A methionine sits beside two alanines on one helix of the target, a bacterial CRM domain-containing protein, forming a small nonpolar patch in a largely acidic site. The binder for this site is a 71-residue minibinder. All structures and binding changes here come from a computer model that judges predicted interfaces, and none is measured.

Target sequence: MTGKERAVFRKQANTLTPIFQIGKGDISDNMVEAVDAALEKRELIKLSVLETAGLSARDAAEMLSAATGSEVIQCIGRKFVLYRKREED

Starting binder: NLENPTAGMPPKERRHFAKLMANMMVLYQVGFSREQKREILRSQAERKAEEGRITEETVRILMELFDKFMQ

Co-folded model of the target and the binder:
């Protein structure tokens, strides 16, 4: 991804509302599956990391980006944004 | 098979297999348990097979590679 493309996604990310909250259970297999499905539907999603998680937002972003094959677009405070382009044939 | 895992794959299947291999390498670096990493990769591969992008044989090959090379 180019720096120009990343800047566009960061602007879009500013208007997103988190659709997942990472809490005491940390990152479960069910959450990975749900995040993966959301990326396929929306390509760009925001998550929040609750204080109860025991994970930093950076660590959670790295784990979920690895688990879903997505890119971390933004990590600010306790929120992060993931991007994954939908696959074409 | 494991020495030349892409032999005979159509280009579309090879592309998706390459994506799964790349993700396996990235998974190695993060803080999931080995069992979680295995299940994450299996789930990704099975989804591609359900979508018709790879075969179940290719899923088996991928998981054999994981078992051999991932600690």
């Amino acid at each position: 991804m180019t720096g120009k493309e990343r800047a566009v996604f960061r602007k879009q990310a500013n208007t997103l509302t988190p659709i997942f909250q990472i809490g005491k259970g940390d990152i479960s297999d069910n959450m990975v599956e749900a995040v993966d499905a959301a990326l396929e539907k929306r390509e760009l999603i925001k998550l929040s990391v609750l204080e109860t998680a025991g994970l930093s937002a950076r660590d959670a972003a790295e784990m979920l980006s690895a688990a879903t094959g997505s890119e971390v677009i933004q990590c600010i405070g306790r929120k992060f944004v993931l991007y994954r382009k939908r696959e074409e044939d | 098979n494991l020495e030349n895992p892409t032999a005979g794959m159509p280009p579309k299947e090879r592309r998706h297999f390459a994506k799964l291999m790349a993700n396996m390498m990235v998974l190695y670096q993060v803080g999931f348990s080995r069992e979680q990493k295995r299940e994450i990769l299996r789930s990704q591969a099975e989804r591609k097979a359900e979508e018709g992008r790879i075969t179940e044989e290719t899923v088996r090959i991928l998981m054999e590679l994981f078992d051999k090379f991932m600690q």

Every edit is to the binder, and each mutant is made from the running best, initially the starting design.

## Mutant 1

Problem: The edits are Lys12 to Glu and Gly31 to Asp. Lys12, in the first helix, rests against the target's Asp89, while Gly31, in a loop, grazes the target's Met63. Is predicted binding better afterward, or not?

Solution: Not better; it is about unchanged, and neither edit is kept. The binder sits differently, and neither new residue holds a steady contact. That may explain why the added negative charge costs so little.

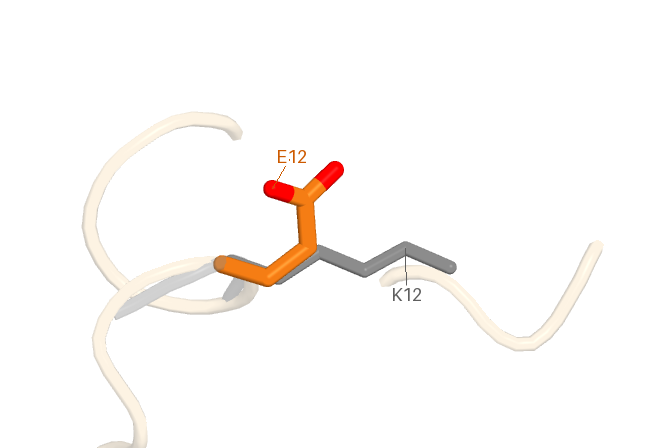
Lys12 to Glu, with no target residue near enough to draw; close-ups show the old side chain in gray, the new in orange and target residues in blue. These views use one predicted model apiece and draw its polar contacts as dashes; only those that persist from model to model count as bonds in the text.

## Mutant 2

Problem: The edit is Phe32 to Met. This loop residue nestles among the target's Ile27, Val32, Met63 and Ala67. Assuming the mutant were built, would it bind better than the running best?

Solution: Probably not; it is predicted to fall short, so Phe32 stays. The model cannot place the binder reliably. Methionine is nonpolar too, but its flexible chain may fill the patch less well than a flat ring.

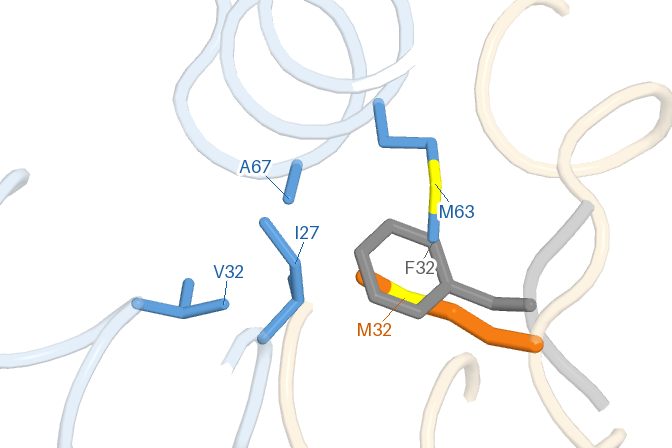
Phe32 to Met, with the target's Ile27, Val32, Met63 and Ala67.

## Mutant 3

Problem: Phe32 to Ile offers the same nonpolar patch a branched side chain. Tighter or looser binding?

Solution: Looser, the model predicts, and the edit is dropped. The binder's position becomes uncertain. Isoleucine is shorter and branches near the backbone, so it may lack the ring's reach.

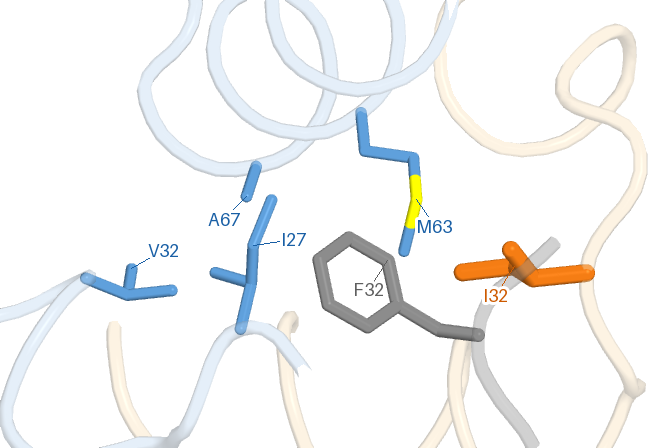
Phe32 to Ile, with the target's Ile27, Val32, Met63 and Ala67.

## Mutant 4

Problem: Ser43 to Glu changes a second-helix residue that just brushes the target's Glu33. Might this mutant be expected to bind more poorly?

Solution: No; predicted binding is similar, and the running best stands. The binder shifts, leaving Glu43 without a lasting contact. The two glutamates may simply stay apart and avoid repulsion.

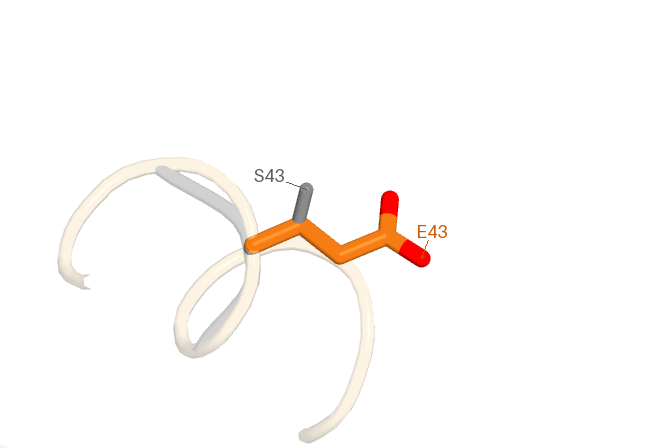
Ser43 to Glu, with no target residue near enough to draw.

## Mutant 5

Problem: Lys19, in the first helix, makes slight contact with the target's Glu87. Can you work out whether Lys19 to Val gives the target a stronger partner?

Solution: It gives a weaker one in the prediction, so Lys19 stays. No trustworthy arrangement of the complex emerges. Opposite charges attract at a distance, so the lysine may contribute more than its slight contact suggests. Valine also tends to suit helices poorly.

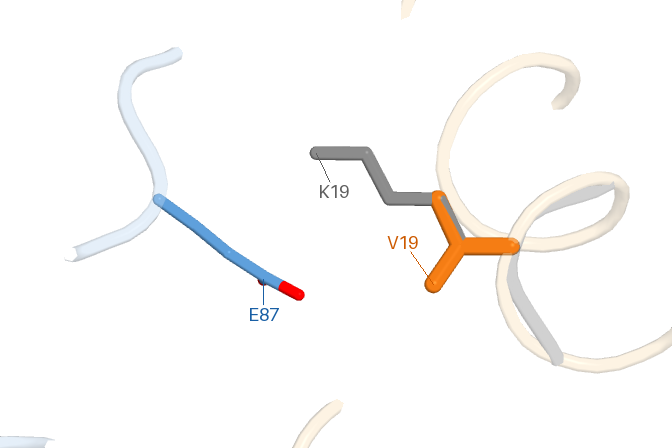
Lys19 to Val, with the target's Glu87.

## Mutant 6

Problem: Lys12 to Asp comes with Ile40 to Leu. Lys12 lies against the target's Asp89, and Ile40, in the second helix, against the target's Ala67. Is binding better after these edits, or not?

Solution: It is computed to be worse, and both are dropped. The binder has no dependable placement. An acid near the target's acidic tail could be responsible, as could a changed fit at Ala67; the two effects cannot be separated.

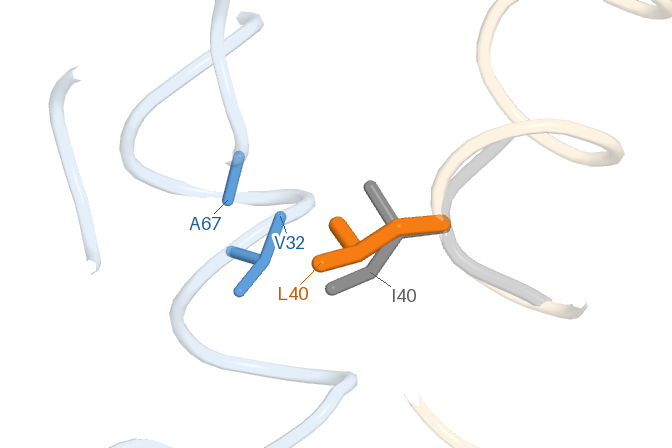
Ile40 to Leu, with the target's Val32 and Ala67.

## Mutant 7

Problem: Arg53 to Lys changes a loop residue that forms salt bridges, or close pairings of opposite charges, with the target's Glu87 and Asp89. If built, would this mutant beat the running best?

Solution: Probably not; weaker binding is predicted, and Arg53 stays. The model is unsure where the binder sits. Since the charge is preserved, arginine's reach and broad hydrogen-bonding tip probably matter.

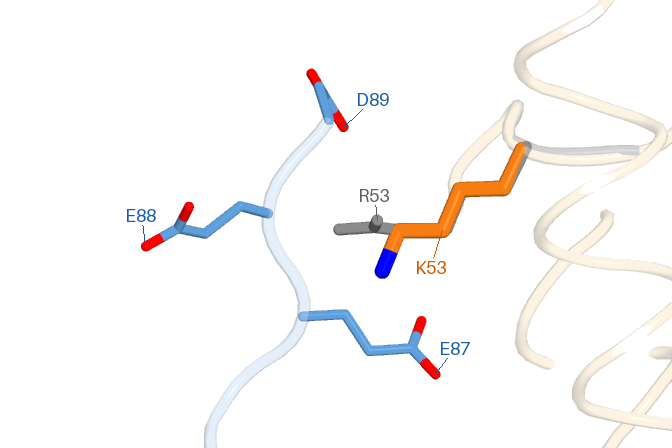
Arg53 to Lys, with the target's Glu87, Glu88 and Asp89.

## Mutant 8

Problem: Glu51, in the second helix, lies near the target's similarly charged Glu87. Tighter or looser binding after Glu51 to Lys?

Solution: Tighter, by prediction, and this becomes the running best. Lys51 has no steady partner on the target. The gain probably comes from removing a repulsion and making the binder more positive near an acidic surface, neither of which requires a new contact.

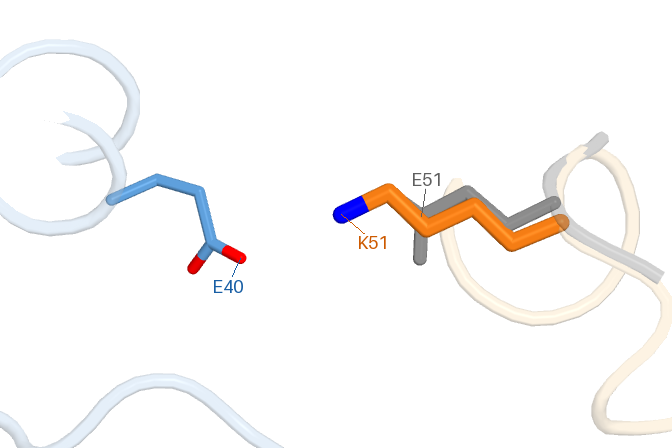
Glu51 to Lys, with the target's Glu40.

## Mutant 9

Problem: Phe32 to Met returns, now alongside Lys51. The ring being replaced still lies against the target's Ile27, Val32, Met63 and Ala67. Might poorer binding be expected this time?

Solution: Yes, far poorer binding is expected, and Phe32 stays. Again the binder cannot be placed with confidence. Better charge matching elsewhere apparently does not make up for losing the ring.

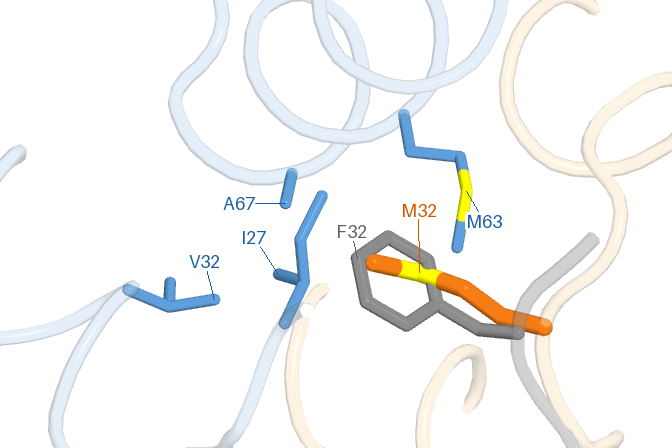
Phe32 to Met, shown among the target's Ile27, Val32, Met63 and Ala67.

## Mutant 10

Problem: Phe32 to Val puts a small nonpolar side chain at the same patch. Can you tell whether the target gains a stronger partner?

Solution: It gets a much weaker one in the model, and the edit is dropped. No convincing binding position is found. Valine is probably too short to cover the surface that phenylalanine does.

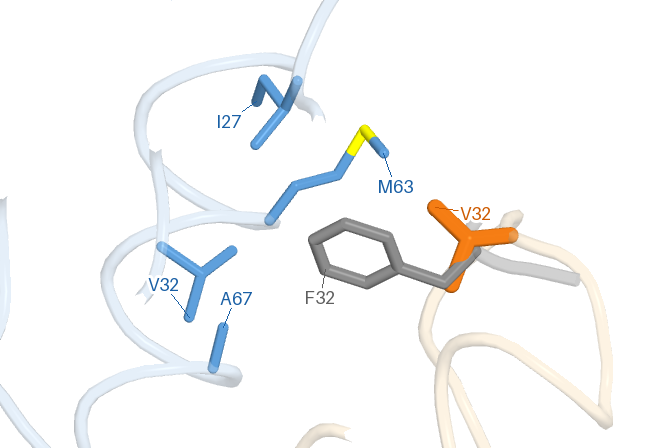
Phe32 to Val, with the target's Ile27, Val32, Met63 and Ala67.

## Mutant 11

Problem: Gly31 to Phe adds a ring where the binder's loop only skims the target's Met63. Is binding better, or not?

Solution: It is predicted to be worse, so Gly31 stays. Phe31 still only skims Met63, and the contacts do not explain the loss. The loop may favor a backbone shape that glycine adopts more easily.

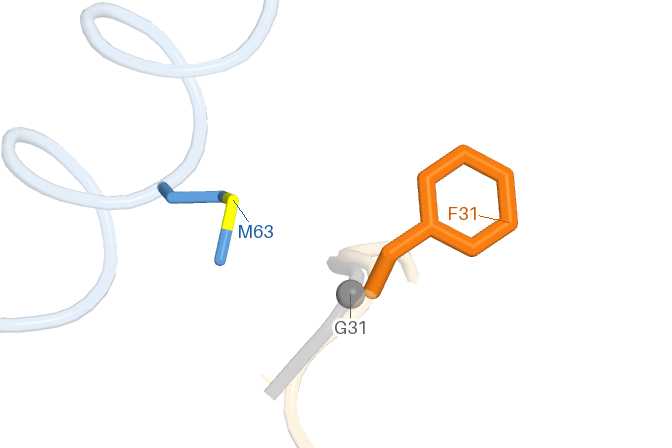
Gly31 to Phe, with the target's Met63.

## Mutant 12

Problem: Phe32 to Arg replaces the ring that meets the target's Ile27, Val32, Met63 and Ala67 with a long, positive side chain. Were it built, would this mutant outdo the running best?

Solution: Probably not; its predicted binding falls far short, and it is set aside. The binder's placement is unreliable. Burying a charge among nonpolar residues is likely costly, on top of losing the ring's fit.

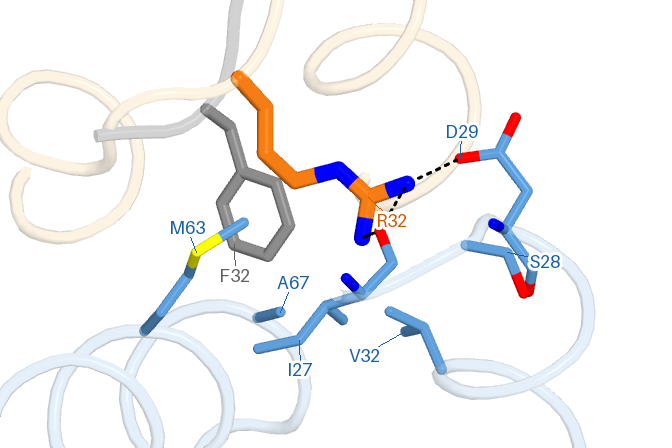
Phe32 to Arg, with the target's Ile27, Ser28, Asp29, Val32, Met63 and Ala67.

## Mutant 13

Problem: Gly8 lies in a loop near the binder's beginning and has no steady contact with the target. Tighter or looser binding after Gly8 to Asn?

Solution: Neither, really, according to the model, so the edit is not kept. Asn8 also stays off the interface, which probably explains the tie. Elsewhere, the binder's Arg47 comes near the target's positive Arg84, with no evident net cost.

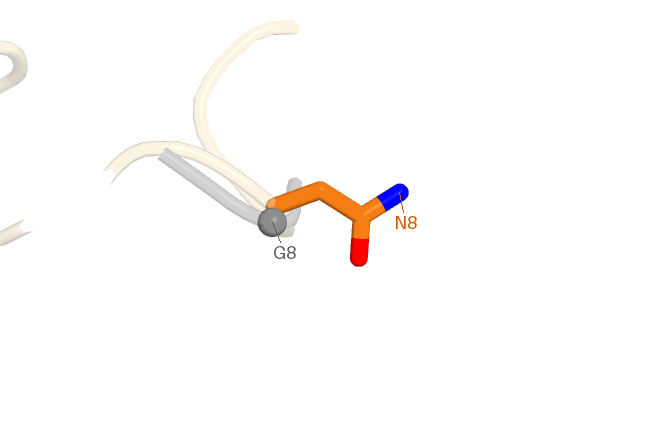
Gly8 to Asn, with no target residue near enough to draw.

## Mutant 14

Problem: Gly31 to Asp is paired with Lys48 to Arg. Gly31 grazes the target's Met63, and Lys48, in the second helix, forms a salt bridge with the target's Glu87. Might this mutant bind more poorly?

Solution: Yes, much poorer binding is expected, and both edits are dropped. The model finds no reliable complex. Aspartate may disturb the loop, or arginine may fit the salt bridge badly. Asp31 also appears in Mutant 1 without a net loss, but in different company, so neither edit can take the blame alone.

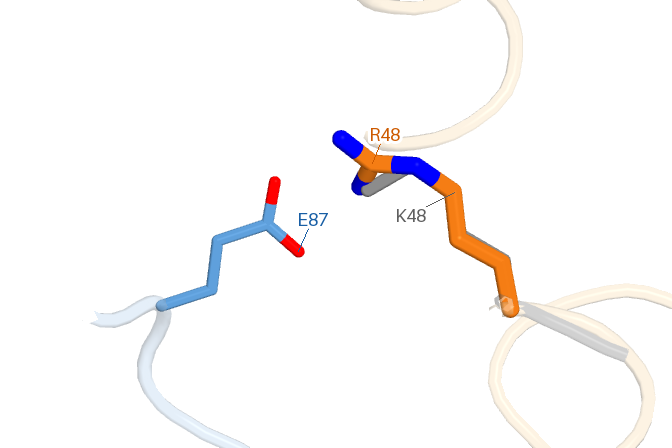
Lys48 to Arg, with the target's Glu87.

## Mutant 15

Problem: Gln44, in the second helix, hydrogen-bonds to the backbone of the target's Ala67. Could you check whether Gln44 to Val makes a stronger partner than the running best?

Solution: It makes a far weaker one by prediction, and is discarded. Where the binder sits becomes unclear. Valine's short, nonpolar side chain cannot hydrogen-bond to the target's backbone, a likely reason for the loss.

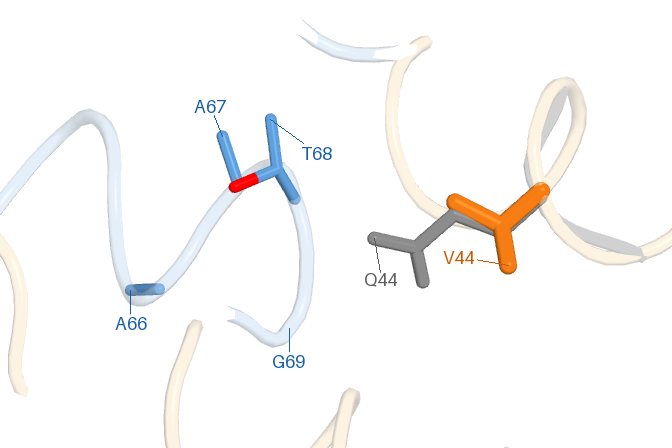
Gln44 to Val, with the target's Ala66, Ala67, Thr68 and Gly69.

## Mutant 16

Problem: In the running best, Arg53 forms a salt bridge with the target's Glu87. Is binding better after Arg53 to Ile, or not?

Solution: Modelled binding is worse, so Arg53 stays. Ile53 makes no lasting contact, and the salt bridge is gone. Since lysine also falls short here, the position seems to need both arginine's charge and its shape.

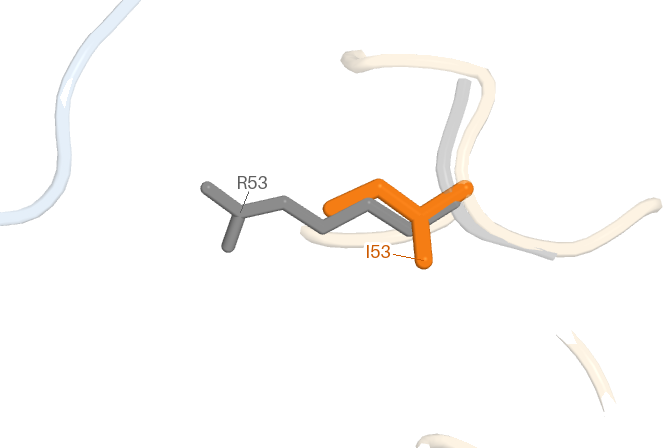
Arg53 to Ile, with no target residue near enough to draw.

## Mutant 17

Problem: Ser43 to Arg lengthens the side chain that lightly touches the target's Glu33. Assuming this mutant were built, would it beat the running best?

Solution: Most likely, yes; predicted binding improves, and Arg43 joins Lys51 in the running best. It lies against the target's Glu33 and forms a salt bridge with it. Arginine probably helps by combining reach with a complementary charge, which neither serine nor glutamate does.

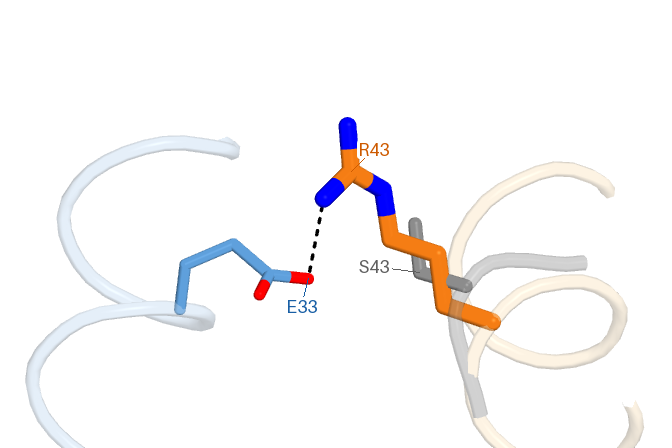
Ser43 to Arg, with the target's Glu33.

## Mutant 18

Problem: Gln44 to Arg replaces the side chain that hydrogen-bonds to the backbone of the target's Ala67. Tighter or looser binding?

Solution: Tighter, the model says, and the edit is carried forward. Arg44 forms a salt bridge with the target's Asp36, rests on its Thr68 and hydrogen-bonds to that residue's backbone. The binder's Asn23 also regains a hydrogen bond to the backbone of the target's Ala66, and the binder's Arg47 pairs with the target's Glu33.

Unlike valine, arginine can still bond to the backbone while adding a charge pair. These gains seem to outweigh its closeness to the target's positive Arg84.

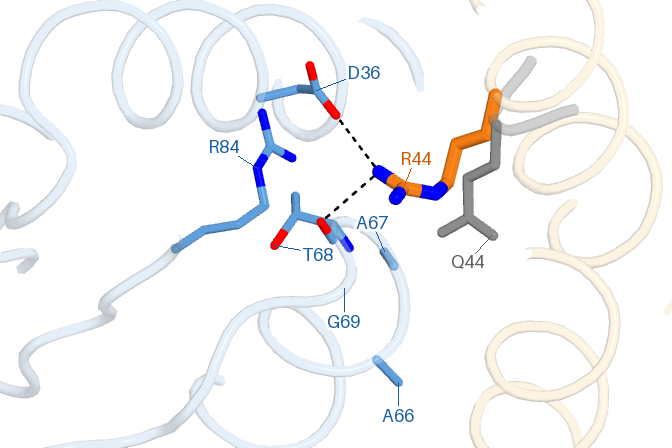
Gln44 to Arg, with the target's Asp36, Ala66, Ala67, Thr68, Gly69 and Arg84.

## Mutant 19

Problem: Val26 to Arg comes with Glu39 to Arg. Val26, in the first helix, leans on the target's Ala66, while Glu39, in the second, just reaches the target's Asp29. Might this mutant be expected to bind more poorly?

Solution: No; it is predicted to bind better, and both edits are kept. Arg26 lies along the target's Ser65 and Ala66, hydrogen-bonding to the Ser65 side chain and the backbones of Ser65 and Ser70. Arg39 forms a salt bridge with the target's Asp29, which also gains a hydrogen bond from the binder's Gln36.

Some packing is lost: the binder's Phe32 leaves the target's Val32, and its Arg43 keeps only the salt bridge to Glu33. The new polar contacts probably more than compensate, though neither edit can be credited alone.

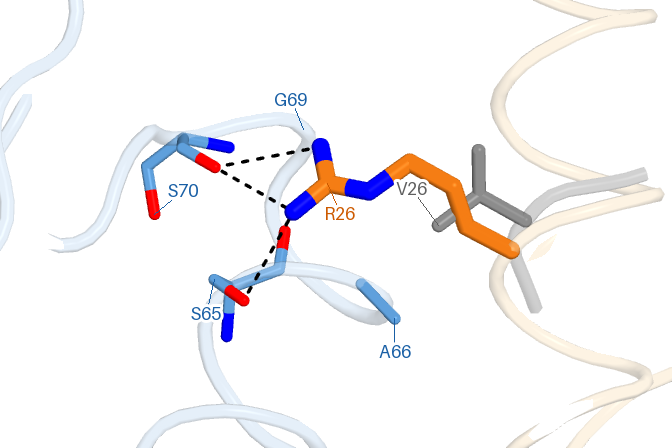
Val26 to Arg, with the target's Ser65, Ala66, Gly69 and Ser70.

## The resulting design

Mutant 19 is the overall best, with far better predicted binding than the start. It carries Val26 to Arg, Glu39 to Arg, Ser43 to Arg, Gln44 to Arg and Glu51 to Lys.

Final binder: NLENPTAGMPPKERRHFAKLMANMMRLYQVGFSREQKRRILRRRAERKAEKGRITEETVRILMELFDKFMQ

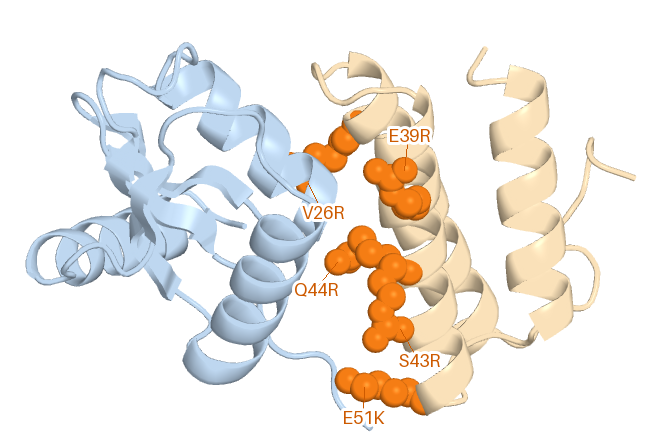
The whole final complex, with the target in pale blue, the binder in pale orange and side chains that differ from the start as orange spheres.

## What this target wants

The predictions favor a nonpolar center bordered by long, positive side chains. At the center, the binder's Phe32 meets the target's Ile27, Met63 and Ala67, and its ring outperforms every replacement tried. The binder's Leu27, Val30 and Ile40 extend this packing, while its Asn23, Arg26, Gln36 and Arg44 hydrogen-bond to the target's backbone.

Along the second helix, the favored design sets arginines at 39, 43, 44 and 47 against the target's Asp29, Glu33 and Asp36. The binder's Lys48 and Arg53 hold the target's acidic tail around Glu87. Lysine is also preferred to the alternatives tried at binder positions 19 and 51, despite little direct contact.

The predictions argue against replacing the binder's Phe32, putting a bulky ring at 31, leaving an acid at 51, or using branched nonpolar side chains at 19, 44 or 53. Positive charge is favored only where its position and shape suit the target: arginine is a poor substitute for the ring at 32, and even lysine does not stand in for arginine at 53.